The target was a YdhG-like domain-containing protein from Actinomycetes: MAAKTQPTDVDPAAYCAGLPTARRREEGARLLALFGEATGAEAVIWGPSIVGYGEDPSPTPGGDTWPRVGFSPRKASISLYGLQGVPGAEEVLARLGKHRLGAGCVYVNGLADVDEEVLAALVALAWRHGEG

The starting binder was a nanobody, numbered here sequentially along its chain: QVQLQESGGGLVQAGGSLRLSCAASGTTVSSNTMGWYRQAPGKEREFVATILSFGFTDYADSVKGRFTISRDNAKNTVYLQMNSLKPEDTAVYYCAVVRRPSPSSYRVKRYWGQGTQVTVSS

Predicted starting complex, target first:
Amino acid sequence: MAAKTQPTDVDPAAYCAGLPTARRREEGARLLALFGEATGAEAVIWGPSIVGYGEDPSPTPGGDTWPRVGFSPRKASISLYGLQGVPGAEEVLARLGKHRLGAGCVYVNGLADVDEEVLAALVALAWRHGEG
Amino acid sequence: QVQLQESGGGLVQAGGSLRLSCAASGTTVSSNTMGWYRQAPGKEREFVATILSFGFTDYADSVKGRFTISRDNAKNTVYLQMNSLKPEDTAVYYCAVVRRPSPSSYRVKRYWGQGTQVTVSS
Repeated sequence: MAAKTQPTDVDPAAYCAGLPTARRREEGARLLALFGEATGAEAVIWGPSIVGYGEDPSPTPGGDTWPRVGFSPRKASISLYGLQGVPGAEEVLARLGKHRLGAGCVYVNGLADVDEEVLAALVALAWRHGEG
Repeated sequence: QVQLQESGGGLVQAGGSLRLSCAASGTTVSSNTMGWYRQAPGKEREFVATILSFGFTDYADSVKGRFTISRDNAKNTVYLQMNSLKPEDTAVYYCAVVRRPSPSSYRVKRYWGQGTQVTVSS
């Protein structure tokens, strides 16, 4: 089984700058800025590939934690974490642009398909609900 | 360098209104996420309202419908219009801005004003 997803000491800017394509490097930099401004929190790399913000109890048993919100640029898509199940998020998510819903995350092919102002609002909404 | 100065607090009767102002220097209110928070005695600072650089606004459930965040970009100032005030709204109100400390940093930081007292009597 893959190693548990946990916070690391990896520099988030270096991680994003090392992504395999120019498109993903550009998208990573834009997402670092977007998530940072929407949350006011420090980015932390979780596991091999998640840029996460905050730390909440994981839905899985065992006392594990998980980032409150985050993103993971992958080859075929970008995974967006923490943007479902928040009051009001459904209306905002509907305006995001082309996406797919998975168990606990949102997938987009790339930022060209996404209204970044809507994404920033969604992240801010998700973030502030975690604060209480 | 970044400075936020709140004003407009005071004593008001329940049901009354106040307008808080937050004058910013060392940053621009139109380019950054701005917010209002409050802290009552013996409690943690809590979120009240936010306005993103794109104009999206959001509010804590306890103030939704009564409070309005807005900004005047020419004056570099953010406002909190507080209507239908309740004794539970009594707190020190803080303005905040989120921005990067330097252009080369991926990191952001939240900067706080010194606060303004709002007291709502029954």

The site had two main parts. One target helix presented Glu117, Ala120, Ala121, Ala124, Leu125 and Arg128, and was met mostly by the binder's CDR2 loop. Another carried Leu32, Gly36 and Glu37 and ran into a loop containing Gly40 and Glu42. The binder's CDR3 covered this second region and reached over to the target's Pro12 and Ala13.

All structures and binding effects here were computed, not measured. Each step was compared with the template, meaning the best design up to that point.

## Step 1: Tyr59 to Trp

Let's talk about Tyr59 to Trp, in CDR2. It was predicted to hurt binding, so the template stayed. Tyr59 had hydrogen-bonded to the target's Arg128 through its backbone, while the variant could not be placed reliably on the target. Trp has the same backbone, so that contact alone does not explain the loss.

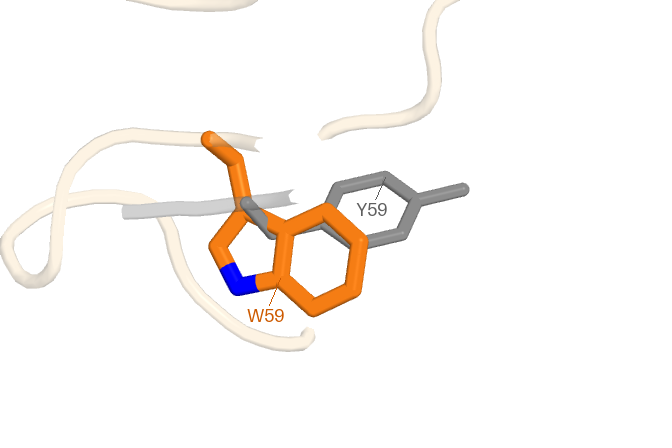
Tyr59 to Trp, with the old side chain gray and the new one orange; target residues, blue in these close-ups, are too distant to appear here. Only one of the repeated predictions is pictured each time, with dashes for its possible hydrogen bonds; the text follows the consensus of the predictions, so the two can differ.

## Step 2: Ser53 to Arg, Tyr106 to Trp, Arg110 to Lys

When Ser53 to Arg in CDR2 was introduced with Tyr106 to Trp and Arg110 to Lys in CDR3, predicted binding improved. All three entered the template.

Ser53 had made no steady contact, but Arg53 formed a salt bridge with the target's Glu37, as did the binder's unchanged Arg100. Trp106 kept the tyrosine's packing against the target's Pro12, Ala13, Leu32 and Ala43, without its hydrogen bond to Asp11. Lys110 gave up the arginine's hydrogen bond to the backbone of target Thr39 and only grazed Glu131. Positive charge around Glu37 is a plausible source of the gain, though no mutation can be credited individually.

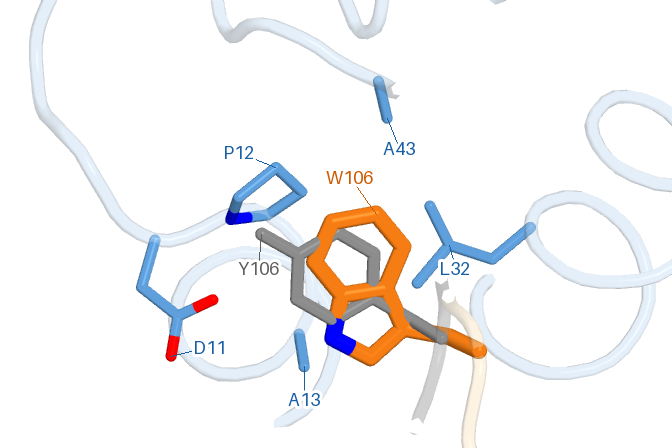
Tyr106 to Trp, shown with target Asp11, Pro12, Ala13, Leu32 and Ala43.

## Step 3: Phe56 to Tyr

With Phe56 changed to Tyr in CDR2, the modelled complex was less stable, and Phe stayed. Phe56 had rested on the target's Ala121 and Leu125, whereas Tyr kept only Ala121. The added hydroxyl may have been a poor match for this nonpolar patch.

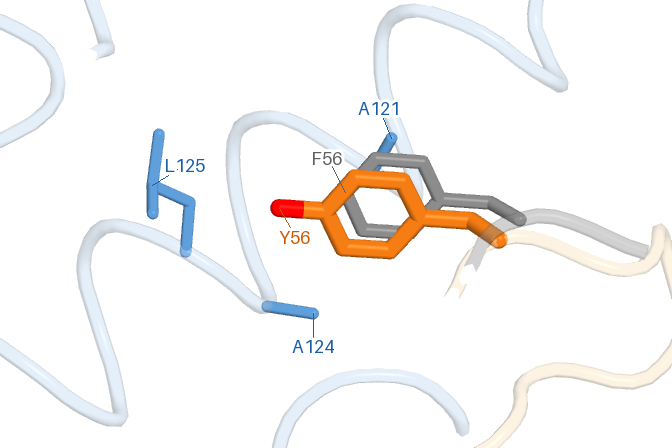
Phe56 to Tyr, shown with target Ala121, Ala124 and Leu125.

## Step 4: Phe56 to Leu

Next came Phe56 to Leu: predicted binding worsened sharply, and the mutation was dropped. In place of the ring's packing on target Ala121 and Leu125, there was no dependable bound arrangement. Leu is also hydrophobic, so the position seemed to need the reach and flat face of a ring as well.

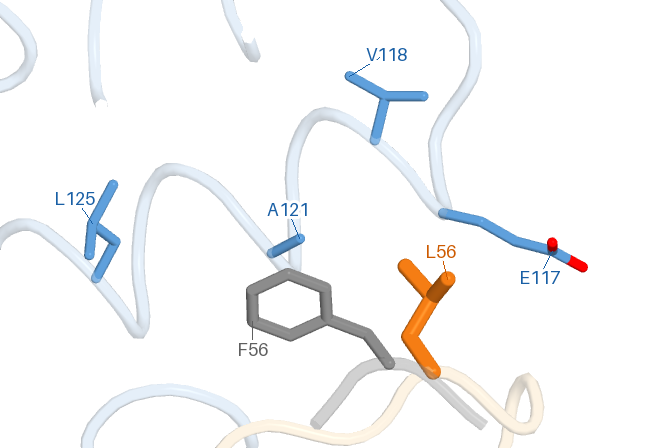
Phe56 to Leu, shown with target Glu117, Val118, Ala121 and Leu125.

## Step 5: Asp58 to Val

Consider Asp58 to Val, also in CDR2. It was predicted to help binding and joined the template. Asp58 had formed a salt bridge with the target's Arg128. Val traded that for packing against Ala124, Leu125 and Arg128. An exposed salt bridge competes with water and can be worth little, so covering this largely nonpolar stretch of helix was probably the better bargain.

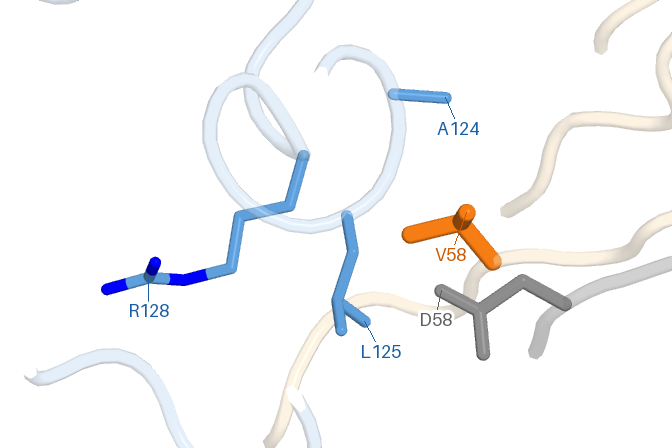
Asp58 to Val, shown with target Ala124, Leu125 and Arg128.

## Step 6: Phe56 to Leu beside Val58

When Phe56 to Leu was introduced into the updated template, predicted binding weakened greatly, and Phe was retained. Here the ring had lain against the target's Val92 and Ala121, while the Leu variant again had no convincing fit. Having Val58 nearby evidently did not make the ring dispensable.

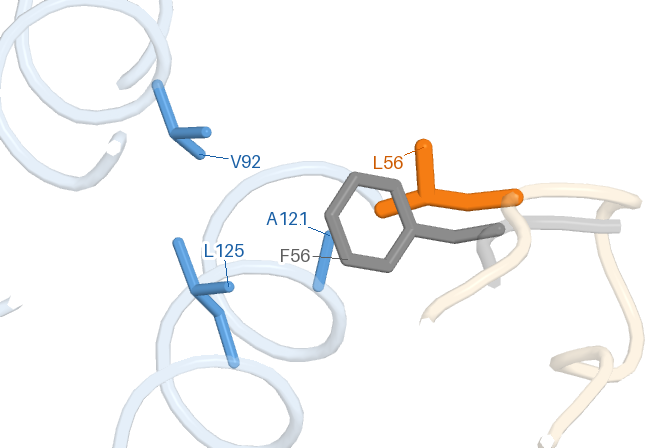
Phe56 to Leu, shown with target Val92, Ala121 and Leu125.

## Step 7: Phe54 to Tyr

With Phe54 changed to Tyr in CDR2, the modelled complex was about as stable as before, and the template kept Phe. Both rings packed against the target's Glu117 and Ala120. This more polar spot apparently had room for a hydroxyl but no particular use for one.

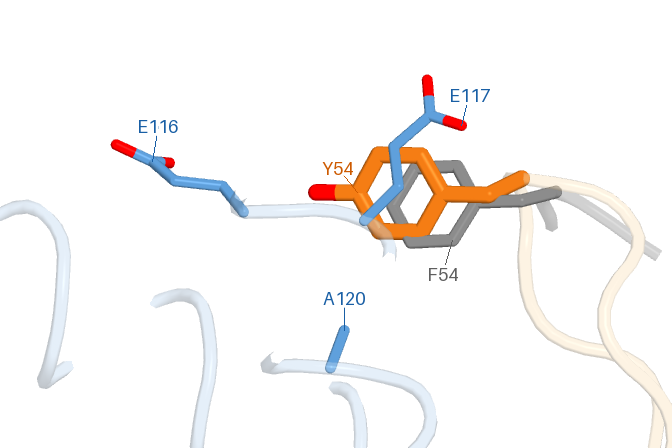
Phe54 to Tyr, shown with target Glu116, Glu117 and Ala120.

## Step 8: Leu52 to Phe, Phe56 to Tyr, Val58 to Asp

Here the mutations were Leu52 to Phe, Phe56 to Tyr and Val58 to Asp, all in CDR2: predicted binding fell steeply, and none was kept. Leu52 had covered the target's Ala120 and Ala124, Phe56 its Val92 and Ala121, and Val58 its Ala124, Leu125 and Arg128. The variant had no reliable placement. Tyr56 and Asp58 had each been the weaker choice earlier, so the loss says little about Phe52.

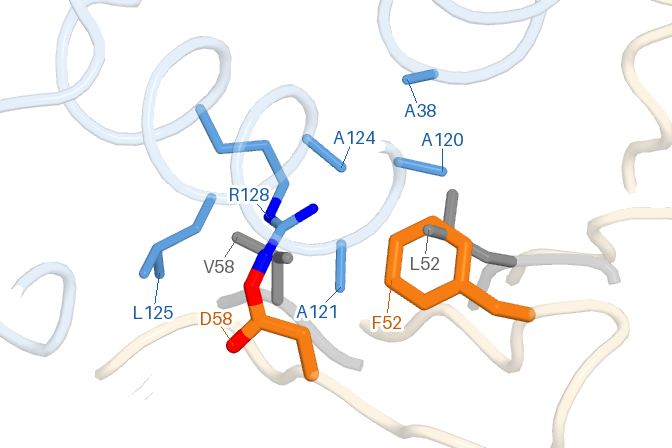
Leu52 to Phe and Val58 to Asp, shown with target Ala38, Ala120, Ala121, Ala124, Leu125 and Arg128.

## Step 9: Trp106 to Phe, Arg107 to Tyr, Val108 to Asn

Let's turn to Trp106 to Phe, Arg107 to Tyr and Val108 to Asn in CDR3. Together they were predicted to hurt binding badly and were discarded. In the template, Trp106 lay on the target's Pro12, Ala13, Leu32 and Ala43, Arg107 paired with Glu42, and Val108 sat against Gly36 and Gly40. No trustworthy complex emerged for the variant. The smaller ring, lost charge and added polarity could each have contributed.

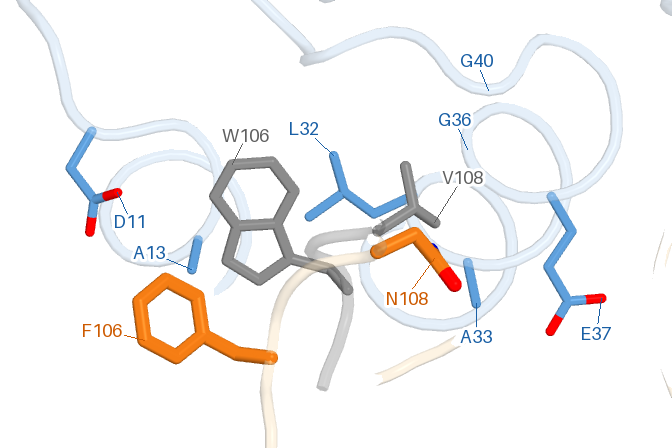
Trp106 to Phe and Val108 to Asn, overlaid on the template's pose, with target Asp11, Ala13, Leu32, Ala33, Gly36, Glu37 and Gly40.

## Step 10: Arg53 to Tyr, Phe54 to Met, Arg107 to Leu

When Arg53 to Tyr and Phe54 to Met in CDR2 were combined with Arg107 to Leu in CDR3, predicted binding weakened greatly. The template stood. The arginines had formed salt bridges with the target's Glu37 and Glu42, respectively, and Phe54 had packed on Glu117 and Ala120. The variant's position was uncertain, perhaps because it lost both charges and the ring at once.

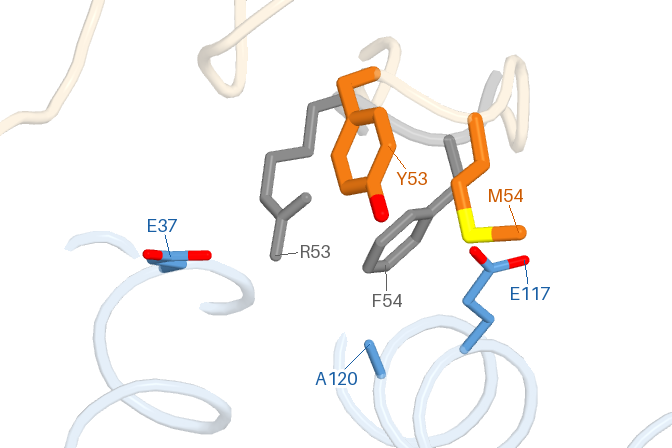
Phe54 to Met and Arg53 to Tyr, overlaid on the template's pose, with target Glu37, Glu117 and Ala120.

## Step 11: Phe54 to Leu

With Phe54 changed to Leu, the modelled complex was much less stable, so Phe remained. Leu still touched the target's Glu117 but lost Ala120. Since Tyr had held both, a ring seemed to be what let this position span that turn of helix.

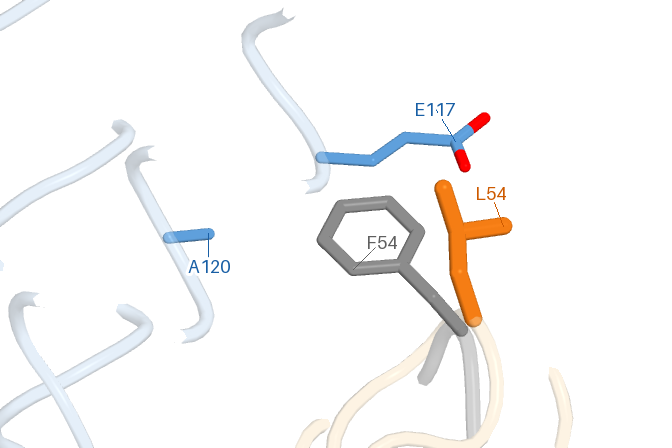
Phe54 to Leu, shown with target Glu117 and Ala120.

## Step 12: Arg107 to Tyr

This step took Arg107 to Tyr on its own: predicted binding worsened sharply, and Arg stayed. The salt bridge with the target's Glu42 disappeared, and Tyr found no lasting contact. Elsewhere, the binder's Arg100 lost its bridge to Glu37 and Trp106 lost Ala43, although Val108 picked up Glu37. Arg107 may therefore have helped position CDR3 as well as matching a negative charge.

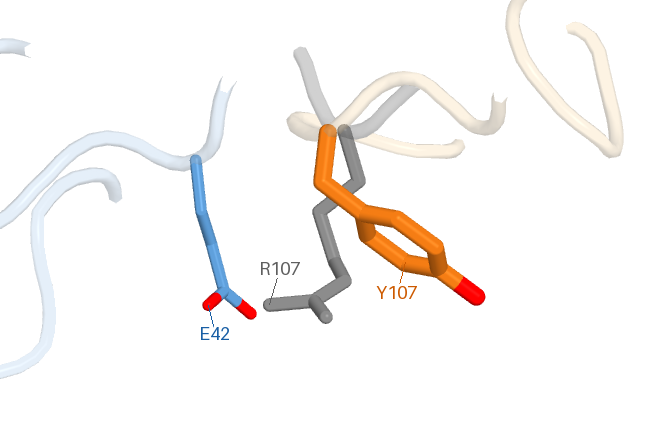
Arg107 to Tyr, shown with target Glu42.

## Step 13: Leu52 to Ser, Phe56 to Leu, Val108 to Ile

Consider Leu52 to Ser and Phe56 to Leu in CDR2, with Val108 to Ile in CDR3. The set was predicted to hurt binding severely and was not kept. The original residues had packed on the target's Ala120 and Ala124, Val92 and Ala121, and Gly36 and Gly40, respectively. The variant could not be positioned with confidence. Leu56 had been very costly alone and could account for this, leaving the other mutations unjudged.

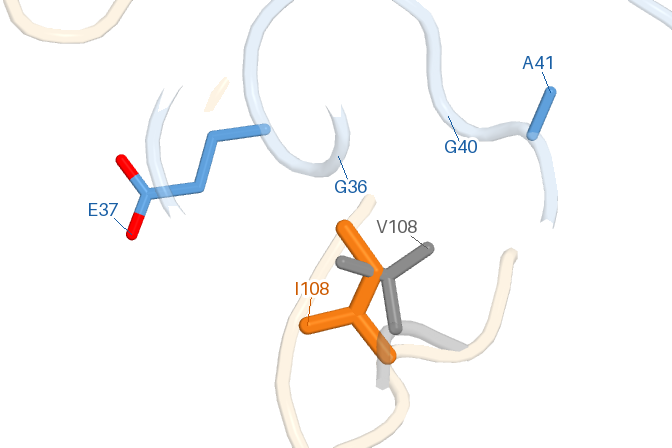
Val108 to Ile, overlaid on the template's pose, with target Gly36, Glu37, Gly40 and Ala41.

## Step 14: Leu52 to Asp, Phe56 to Leu, Arg100 to Pro

When Leu52 to Asp and Phe56 to Leu were introduced with Arg100 to Pro in CDR3, predicted binding dropped steeply, and the template was unchanged. No dependable fit replaced the CDR2 packing on the target's alanines and Val92, or Arg100's salt bridge with Glu37. Asp would put a charge against a nonpolar surface, and Pro restricts a loop's backbone, but Leu56 again obscured their effects.

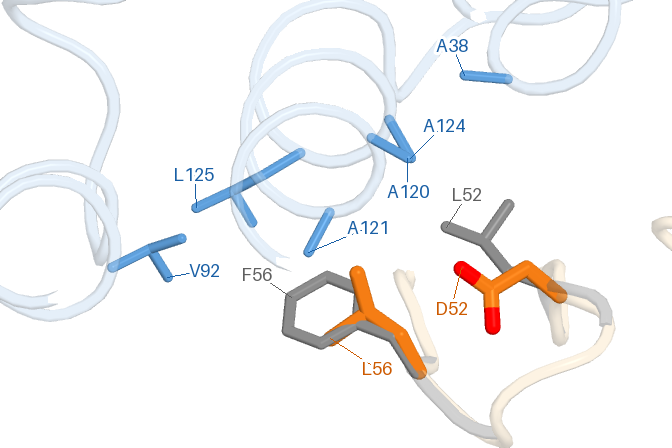
Leu52 to Asp and Phe56 to Leu, overlaid on the template's pose, with target Ala38, Val92, Ala120, Ala121, Ala124 and Leu125.

## Step 15: Val58 to Tyr

With Val58 changed to Tyr, the modelled complex was far less stable, so Val stayed. Val had fitted against the target's Ala124, Leu125 and Arg128, whereas the Tyr variant lacked a reliable placement. Taken with the Asp comparison, this suggested a space suited to something both nonpolar and compact.

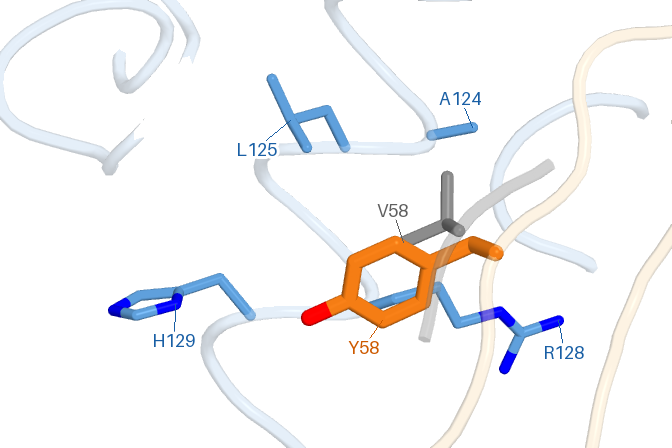
Val58 to Tyr, shown with target Ala124, Leu125, Arg128 and His129.

## Step 16: Lys110 to Tyr

Next came Lys110 to Tyr in CDR3: predicted binding worsened greatly, and Lys was retained. Lys110 had only brushed the target's Gly40 and Glu131, yet the variant gave no convincing complex. Such light contacts do not explain so large a loss, though positive charge near an acidic surface may have mattered.

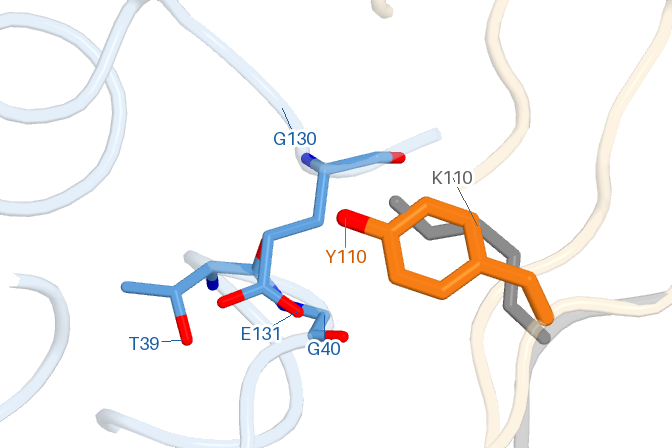
Lys110 to Tyr, overlaid on the template's pose, with target Thr39, Gly40, Gly130 and Glu131.

## Step 17: Phe54 to Ser

Let's talk about Phe54 to Ser. It was predicted to hurt binding badly and was dropped. The ring had packed on the target's Glu117 and Ala120, and with Ser the binder's placement became uncertain. This fitted the earlier pattern, in which only another aromatic residue could stand in for Phe.

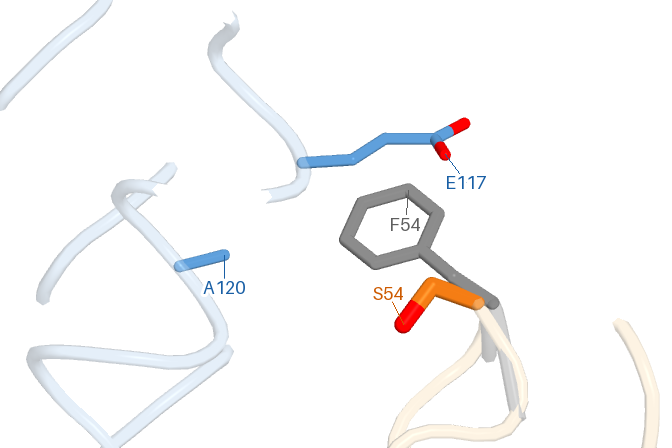
Phe54 to Ser, overlaid on the template's pose, with target Glu117 and Ala120.

## Step 18: Val98 to Asn

When Val98 to Asn was introduced into CDR3, predicted binding improved, and the variant became the template. Val had simply packed against the target's Gly40. Asn kept that contact, added packing on Glu37 and hydrogen-bonded to its backbone. Carbonyls near the end of a helix often lack partners, which could make an amide useful here. Meanwhile, the binder's Phe56 regained target Leu125, and Val108 shifted from Gly40 to Glu37.

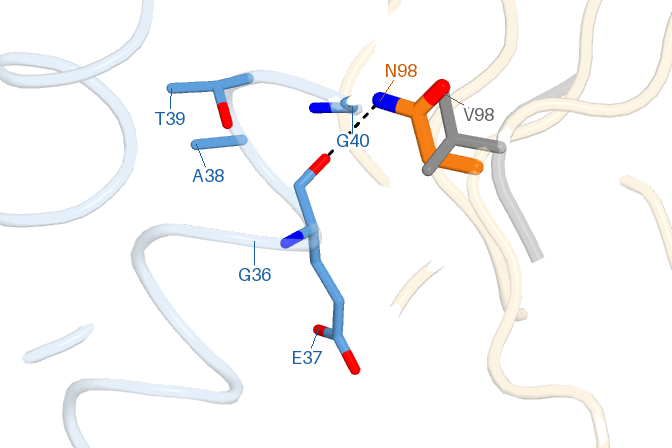
Val98 to Asn, shown with target Gly36, Glu37, Ala38, Thr39 and Gly40.

## The resulting design

The best design overall carried Ser53 to Arg, Asp58 to Val, Val98 to Asn, Tyr106 to Trp and Arg110 to Lys. It was predicted to bind far better than the start, with moderate confidence in the modelled interface.

Its sequence was: QVQLQESGGGLVQAGGSLRLSCAASGTTVSSNTMGWYRQAPGKEREFVATILRFGFTVYADSVKGRFTISRDNAKNTVYLQMNSLKPEDTAVYYCAVNRRPSPSSWRVKKYWGQGTQVTVSS

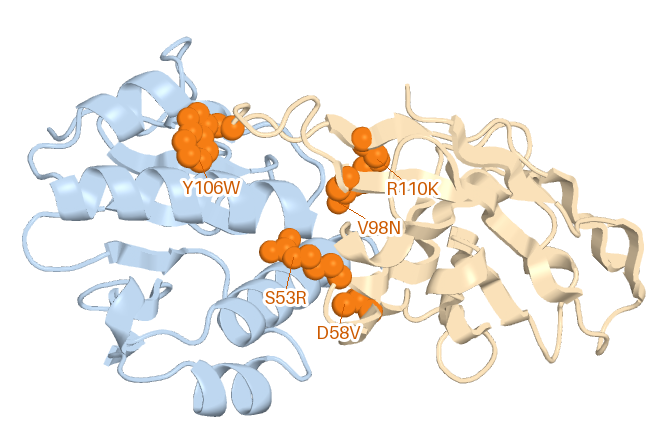
The final complex, with the target pale blue, the binder pale orange and side chains that differ from the start as orange spheres.

## What this target wants

Along the target's helix from Glu117 to Arg128, the predictions favored closely fitted hydrophobic side chains. That meant Phe at binder position 56, Phe or Tyr at 54, and compact Val at 58 in preference to Asp or Tyr. Leu52 and framework Phe47 also packed on this helix, though neither was tested alone.

Around the target's Glu37, the predictions favored positive charges and backbone hydrogen bonds. The binder's Arg53 and Arg100 supplied the charges, while Thr33 and Asn98 bonded to the backbone. Of these, only Asn98 was tested in isolation. Nearby, Val108 covered target Gly36 and Glu37, and Trp106 ended up resting on Ala13.

The predictions argued against removing the ring at binder position 54 or 56, adding a hydroxyl at 56, or putting a bulky ring at 58. They also favored keeping Tyr59 over Trp, and Arg107 and Lys110 over Tyr, even though these residues made no steady target contact in the final model.